# Variants of a minibinder against a Ruminococcus DUF2185 domain-containing protein

Target sequence: MKNTFPFADSPDVAVFTCCHITDEGEPVLYVSHDDDGYWQFLCGGHHSNEDARLVSLQYIYKLDNTVGETAELGDGQSAERSAVGEKWVVL

Starting minibinder, 83 residues: RPNIFEPIQISKNIKLIGYARQDGNTYMLYRDRGERYFAELKPDGTVLMHDGAKHGSPSPGIPASEEEKKVVLKILEKIEALQ

In silico complex, binder last:
């Protein structure tokens, strides 16, 4: 459902993203659900820690609902895609 | 080739999941002996603990314990060594 929140995590949990997404409008192309249960939603480029931003999971979902397709990633899994509209490839 | 903000093993029991510098503060998400913590370090050295697992950017945080301050400062030392 378009308005159903697909992640098991609360929409209010803190997640990592990059300034390229929050400030420059780059698409989310790489998603990591790490071994400790934290999420990262990143553009497809290279990142230094200066680029790191901490936002709510809801913020990311509102930017691009198609990240919801990665909601089933388990701890320690990641996925990437080449562009918005392409399939996520679990790594 | 994409990369993530890499977790950093700080010590045997402390793993830094990641950190971000926002509005002059340093925010750290870390695990210590299996427990997850969300810490805010202000420029003046003040350390506040947040319940990041339930809510987004909760405010206000609560003052860190002495043990939590020691962990946060150890993490900061490691972060600065990587610069």
């Amino acid at each position: 459902m378009k308005n159903t929140f697909p992640f098991a995590d609360s929409p209010d949990v803190a997640v990592f993203t990059c300034c390229h997404i929050t400030d420059e409008g780059e698409p989310v192309l790489y998603v990591s659900h790490d071994d400790d249960g934290y999420w990262q939603f990143l553009c497809g480029g290279h990142h230094s820690n200066e680029d790191a931003r901490l936002v709510s999971l809801q913020y990311i979902y509102k930017l691009d609902n198609t990240v919801g397709e990665t909601a089933e990633l388990g701890d320690g899994q990641s996925a990437e895609r080449s562009a918005v509209g392409e399939k996520w490839v679990v790594l | 080739r994409p990369n993530i903000f890499e977790p950093i093993q700080i010590s045997k029991n402390i793993k830094l999941i990641g950190y971000a510098r926002q509005d002059g503060n340093t925010y750290m998400l870390y695990r210590d002996r299996g427990e997850r913590y969300f810490a805010e370090l202000k420029p003046d050295g003040t350390v506040l603990m947040h319940d990041g697992a339930k809510h987004g950017s909760p405010s206000p945080g609560i003052p860190a314990s002495e043990e939590e301050k020691k962990v946060v400062l150890k993490i900061l030392e490691k972060i600065e060594a990587l610069q």

The site on the DUF2185 protein was a set of strands bearing F16, Y30, Y38, L42 and L54, bordered by loops containing D12, D36 and H47. The binder's N-terminal loop lay along target Y30, L42 and H47, while its second, third and fourth strands covered the surface from target D36 to L54. All structures and outcomes came from computational prediction, with nothing measured in a laboratory. Each trial applied one or more swaps to the incumbent, the best design up to that point, and was compared with it.

## The N-terminal loop and the third strand

In trial 1, P2R left computed binding about the same. Arginine kept the contact that proline had made with target Y30 and added a salt bridge to target E80, while binder Q22 gained contact with target R53. A charge pair on a terminal loop may gain little over leaving both groups in water.

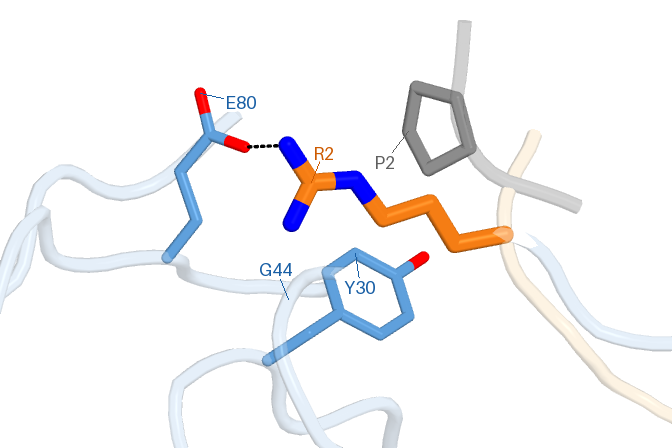
P2R near target Y30, G44 and E80, with the old binder laid onto the new pose, the old side chain gray, the new one orange and target residues blue. These views use one predicted model apiece and draw its polar contacts as dashes; the text follows the consensus of the predictions, so the two can differ.

Trial 2, N3Q, was predicted to bind about as well as the incumbent. Binder N3 had rested against target H46 and H47 and hydrogen-bonded through its side chain to the H47 backbone. The longer glutamine kept only the bond from its own backbone to H47. Elsewhere, binder L29 and A53 reached target A14 and binder F5 lost target N49, so gains may have offset losses.

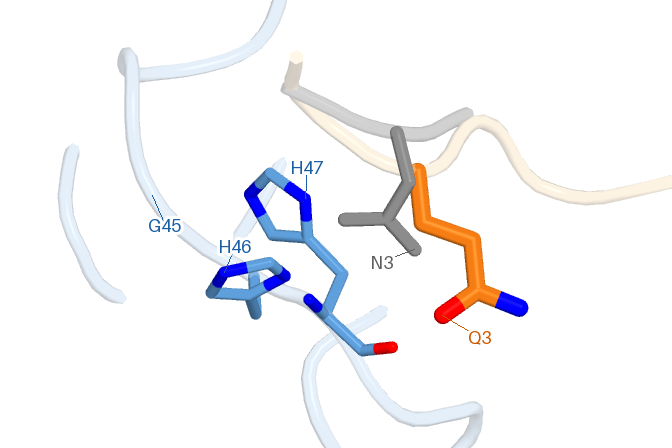
N3Q beside target G45, H46 and H47.

With Y30K in trial 3, the modelled interface deteriorated sharply. The binder's Y30, on the third strand, had made no consistent contact with the target, yet the lysine variant could not be placed reliably. Side chains alternate between the faces of a strand, and neighbours L29 and R31 faced the target, so this tyrosine probably supported the binder's own fold in a way that a flexible, charged residue could not.

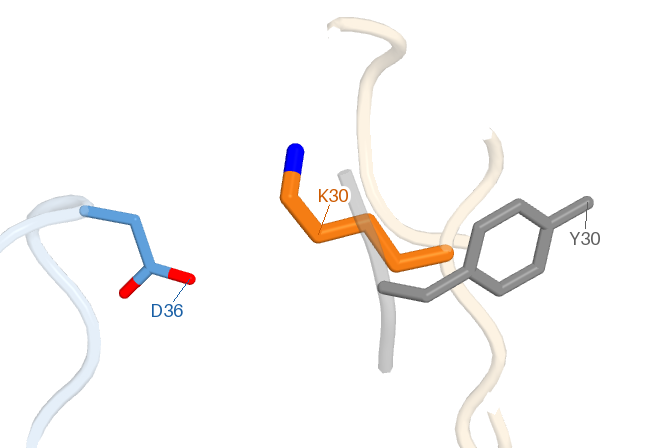
The binder swap Y30K, with target D36 drawn.

Trial 4 combined N3S+R31G, and computed binding hardly moved. Serine, like glutamine, retained only the backbone hydrogen bond to target H47, and binder F5 again lost target N49. Glycine removed the salt bridge, hydrogen bond and packing between binder R31 and target D36. Both original side chains therefore appeared dispensable, although opposing effects could not be excluded.

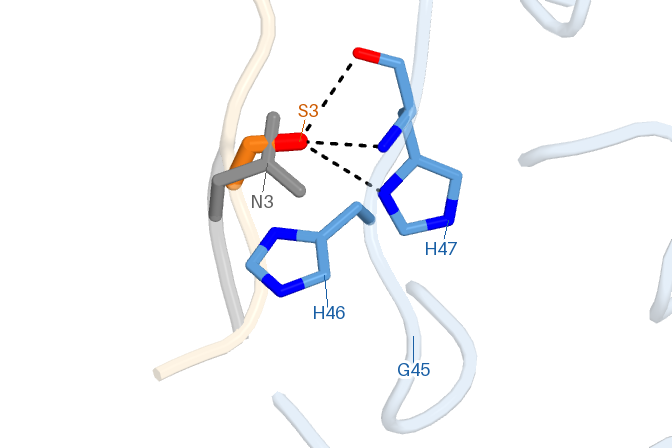
N3S next to target G45, H46 and H47.

The modelled interface was neither better nor worse with P2F in trial 5. Phenylalanine lay against target Y30, as proline had, and extended to target G44. Since cyclic, charged and aromatic residues fared alike, binder position 2 seemed to be a permissive edge of the interface. The starting design remained the incumbent.

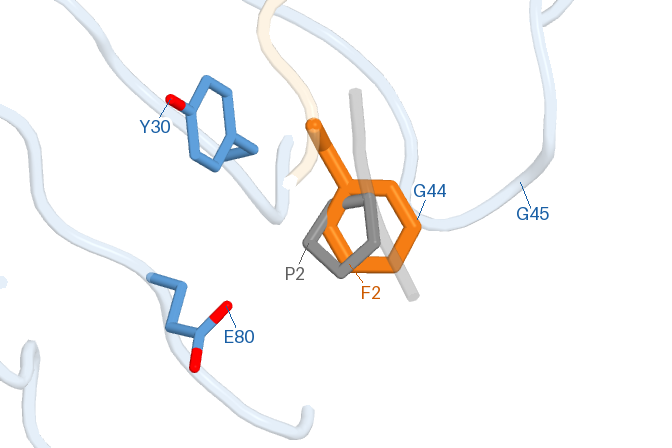
P2F with target Y30, G44, G45 and E80.

## The loops at either end of the site

In trial 6, I4S+P58A was predicted to bind better and became the incumbent. Binder I4 had touched target Y30 and L42, whereas the smaller serine reached only Y30. In the binder loop spanning positions 53 to 58, P58 had made no lasting target contact, and alanine grazed target D12. Binder R36 also gained a hydrogen bond to target Y38. Removing a branched side chain or a rigid proline may have let a loop settle more comfortably, but neither swap was tested alone.

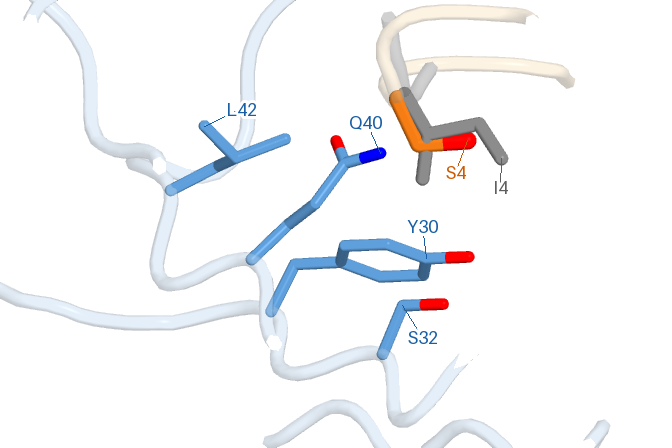
I4S among target Y30, S32, Q40 and L42.

Trial 7, R1K+K54E, produced no clear change in computed binding and was not kept. The faint contact of binder residue 1 moved from target E80 and L91 to H46, and glutamate at binder position 54 brushed target V13, where lysine had had no steady partner. Binder Q22 gained packing against target L54, and binder R36 lost its hydrogen bond to target Y38. Both swapped side chains were probably too loosely engaged to matter much.

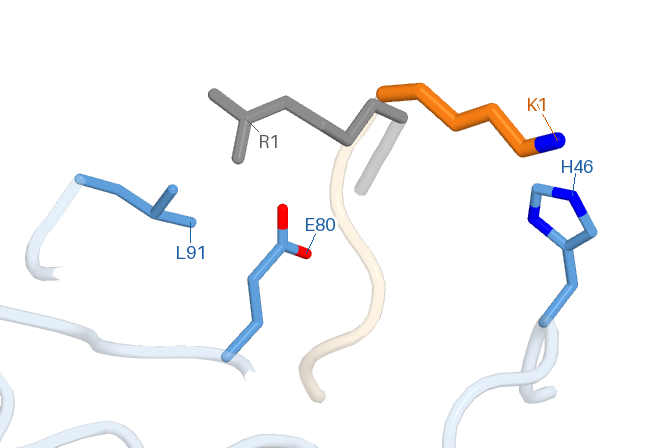
R1K with target H46, E80 and L91.

## The sheet face and the neighbouring pocket

Computed binding went down steeply with G18F in trial 8. Binder G18, on the second strand, had only skimmed target F16. Phenylalanine packed against that ring, while binder R31 lost its hydrogen bond to the backbone of target D36. That bond had been lost without evident cost in trial 4, so a likelier explanation was that the added bulk crowded the interface or strained the binder's sheet.

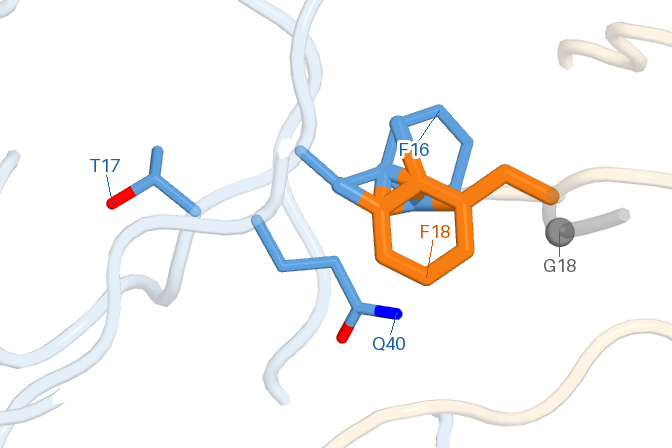
G18F beside target F16, T17 and Q40.

With F38L in trial 9, the modelled interface improved, and the swap was carried forward. On the binder's fourth strand, F38 had contacted target A14 and L54; leucine kept only L54. The contacts alone did not explain the gain. A smaller side chain that was still hydrophobic may have allowed the surrounding surfaces to fit more closely.

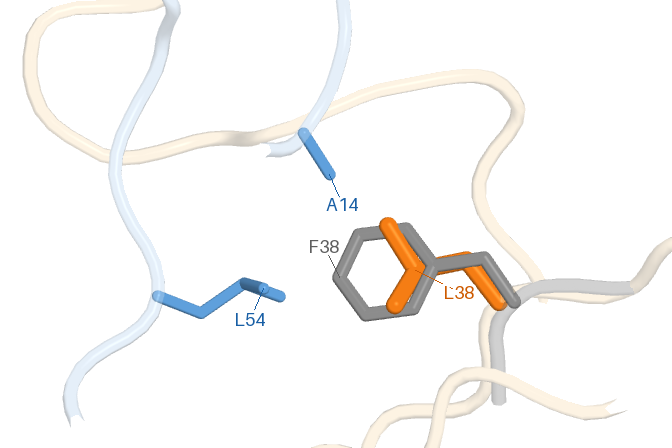
F38L with target A14 and L54.

Trial 10, A20L, was predicted to bind far worse. The alanine, on the binder's second strand, had sat against target A52 and R53, and with leucine there was no dependable bound arrangement. A methyl group suits a place where two surfaces approach closely, and leucine probably needed more room than this one offered.

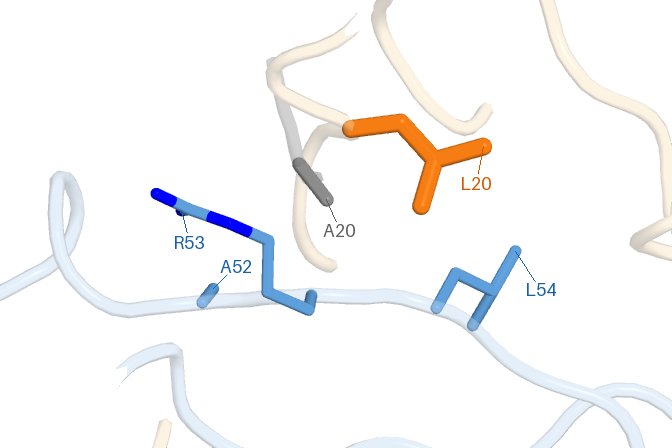
A20L near target A52, R53 and L54.

In trial 11, F5N+Q22V sent computed binding far down. Binder F5 had filled a pocket lined by target F16, Q40, L42, H47, S48, N49, D51 and A52, with its backbone hydrogen-bonded to Q40. Binder Q22 had lain against target L54 and bonded to its backbone. The variant's position on the target was uncertain. Asparagine cannot supply the broad nonpolar surface of a phenyl ring, and valine has no side-chain group for hydrogen bonding, so either loss could have been responsible.

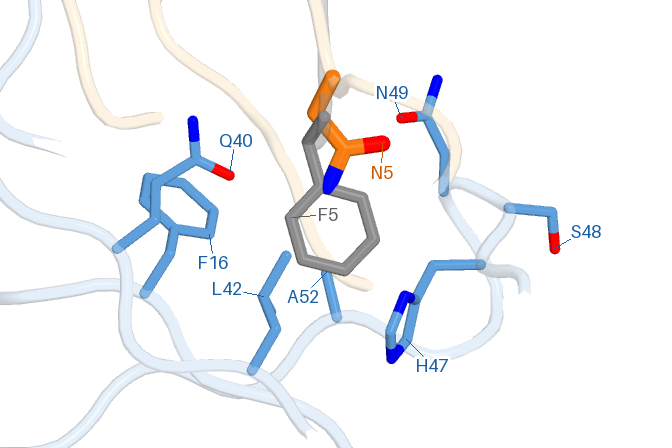
F5N amid target F16, Q40, L42, H47, S48, N49 and A52.

## The loop contacts at target Y30 and V55

Trial 12 paired S4Q+A53L, and the modelled interface deteriorated severely. In the incumbent, binder S4 touched target Y30, while binder A53 nestled against target A14, V55 and S56 and shared a backbone hydrogen bond with target D12. No trustworthy complex emerged for the variant. Leucine may have pushed those closely paired backbones apart, although the longer residue at position 4 could also have contributed.

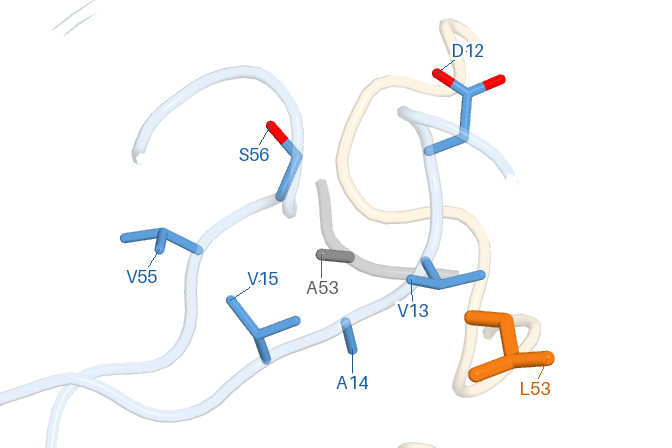
A53L, with the variant laid onto the earlier design's pose, near target D12, V13, A14, V15, V55 and S56.

S4L+H55L, in trial 13, was predicted to bind much worse. Besides replacing the serine at target Y30, it removed binder H55, which had leaned on target V55 and hydrogen-bonded through its backbone to target S56. Again the binder could not be positioned with confidence. The starting design had accommodated the similar isoleucine at position 4, which cast some suspicion on the loss of histidine's flat, polar ring, but the two swaps were not separated.

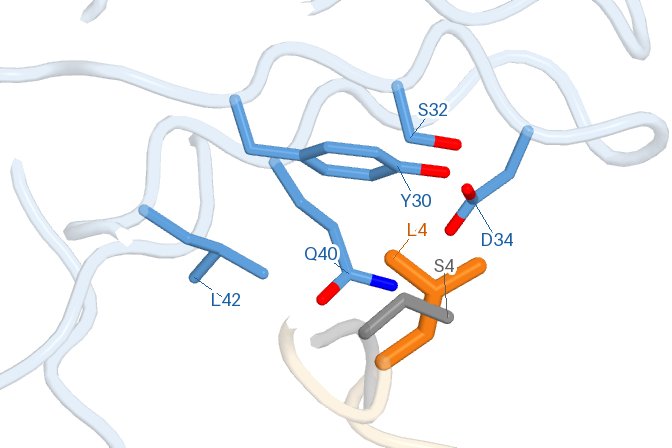
S4L with target Y30, S32, D34, Q40 and L42.

## The second strand and the loop beside target L54

In trial 14, computed binding dropped a long way with K15F+G18E. Binder K15 had formed a salt bridge with target D36, and phenylalanine found no stable contact in its place. Glutamate at position 18 pressed against target F16 and Q40, and binder R31 lost its bond to the target D36 backbone, just as with G18F. The parallel suggested that position 18 had little room for a large side chain, aromatic or charged, though K15F may have shared the cost.

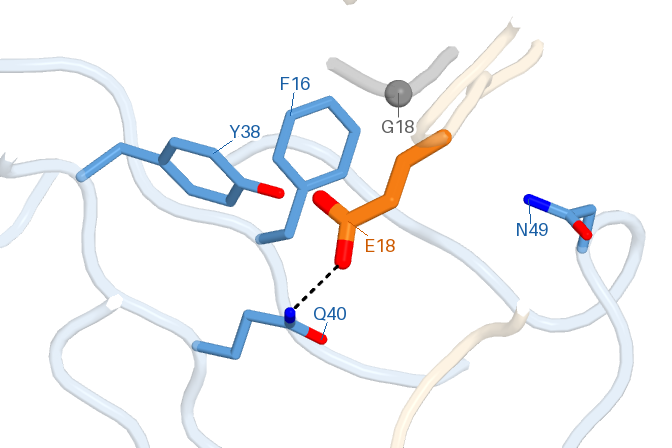
G18E near target F16, Y38, Q40 and N49.

Trial 15 introduced G56P, and computed binding went up, making this variant the incumbent. Glycine had made no persistent target contact, and proline only lightly touched target L54. However, the adjacent binder H55 gained packing against target L54 and a hydrogen bond to its backbone, and the backbone of binder Y19 gained a bond to target N49. Proline restricts backbone motion, so it plausibly held the loop in a shape that presented H55 to the target.

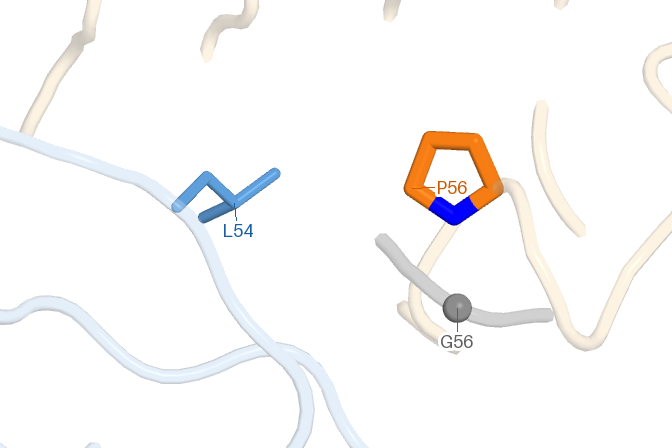
G56P beside target L54, with the old binder laid onto the new pose.

The modelled interface held roughly level with K15V+I17V in trial 16, and the pair was not retained. The shorter side chains both lost contact with target D36, including the lysine's salt bridge, but V17 still met target Y38. Binder R36 gained a hydrogen bond to the target D36 backbone, perhaps in compensation. This result made the missing salt bridge an unlikely sole cause of the decline in trial 14.

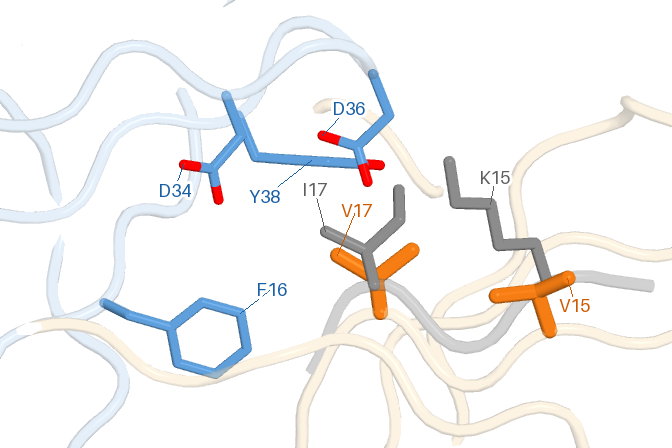
I17V and K15V with target F16, D34, D36 and Y38.

In trial 17, Y19F was predicted to bind about as well as the incumbent, which stayed in place. Binder Y19 had packed against target N49 and hydrogen-bonded to it through both backbone and side chain. Phenylalanine kept only the packing, and binder F5 also lost contact with N49. The aromatic ring thus appeared sufficient without its hydroxyl group.

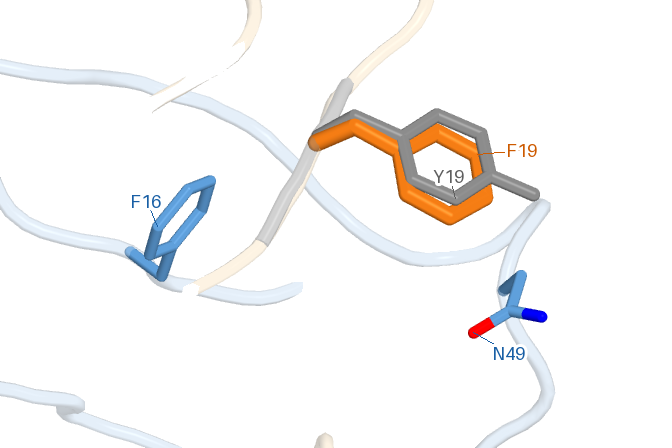
Y19F near target F16 and N49.

## The interface as a whole

The best design carried I4S+F38L+G56P+P58A and was predicted to bind far better than the starting minibinder.

Final sequence: RPNSFEPIQISKNIKLIGYARQDGNTYMLYRDRGERYLAELKPDGTVLMHDGAKHPSASPGIPASEEEKKVVLKILEKIEALQ

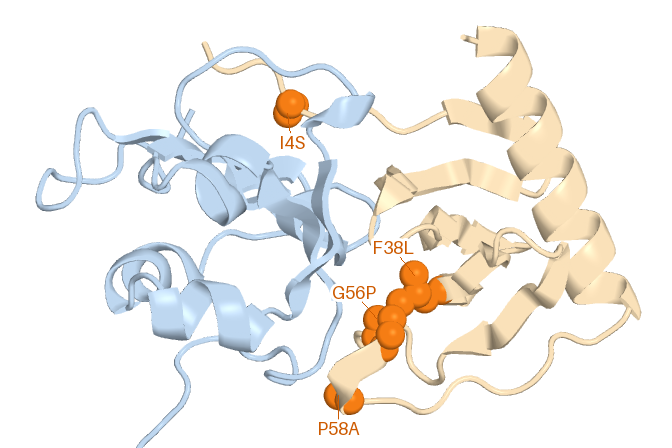
The whole final complex, with the target pale blue, the binder pale orange and side chains that differ from the start shown as orange spheres.

The predictions favored a close-fitting, largely nonpolar sheet face: glycine at binder position 18, alanine at 20, hydrophobic residues at 17 and 29 over the patch formed by target F16 and Y38, and leucine rather than phenylalanine at 38. Target L54 was a focal point, met by binder Q22, Y27, L38 and H55. The favored designs also kept the aromatic F5 in the pocket around target Q40 and L42 and the hydrogen-bonding Q22, although these two were only replaced together.

In the loop from 53 to 58, the preferred combination was a small A53, histidine at 55, proline at 56 and alanine at 58, the last introduced jointly with S4. In the final model, the backbones of binder A53 and H55 paired with those of target A14 and D12, respectively. Binder positions 1, 2, 3 and 54 tolerated the swaps tried, and neither the Y19 hydroxyl nor either salt bridge to target D36 seemed individually necessary.

The predictions argued against large side chains at binder positions 18 and 20, against replacing binder Y30 with lysine and, less certainly, against leucine at 53 or 55. Overall, they favored compact residues where the surfaces met closely and a loop shaped to follow the target's backbone over added bulk or extra charge pairs.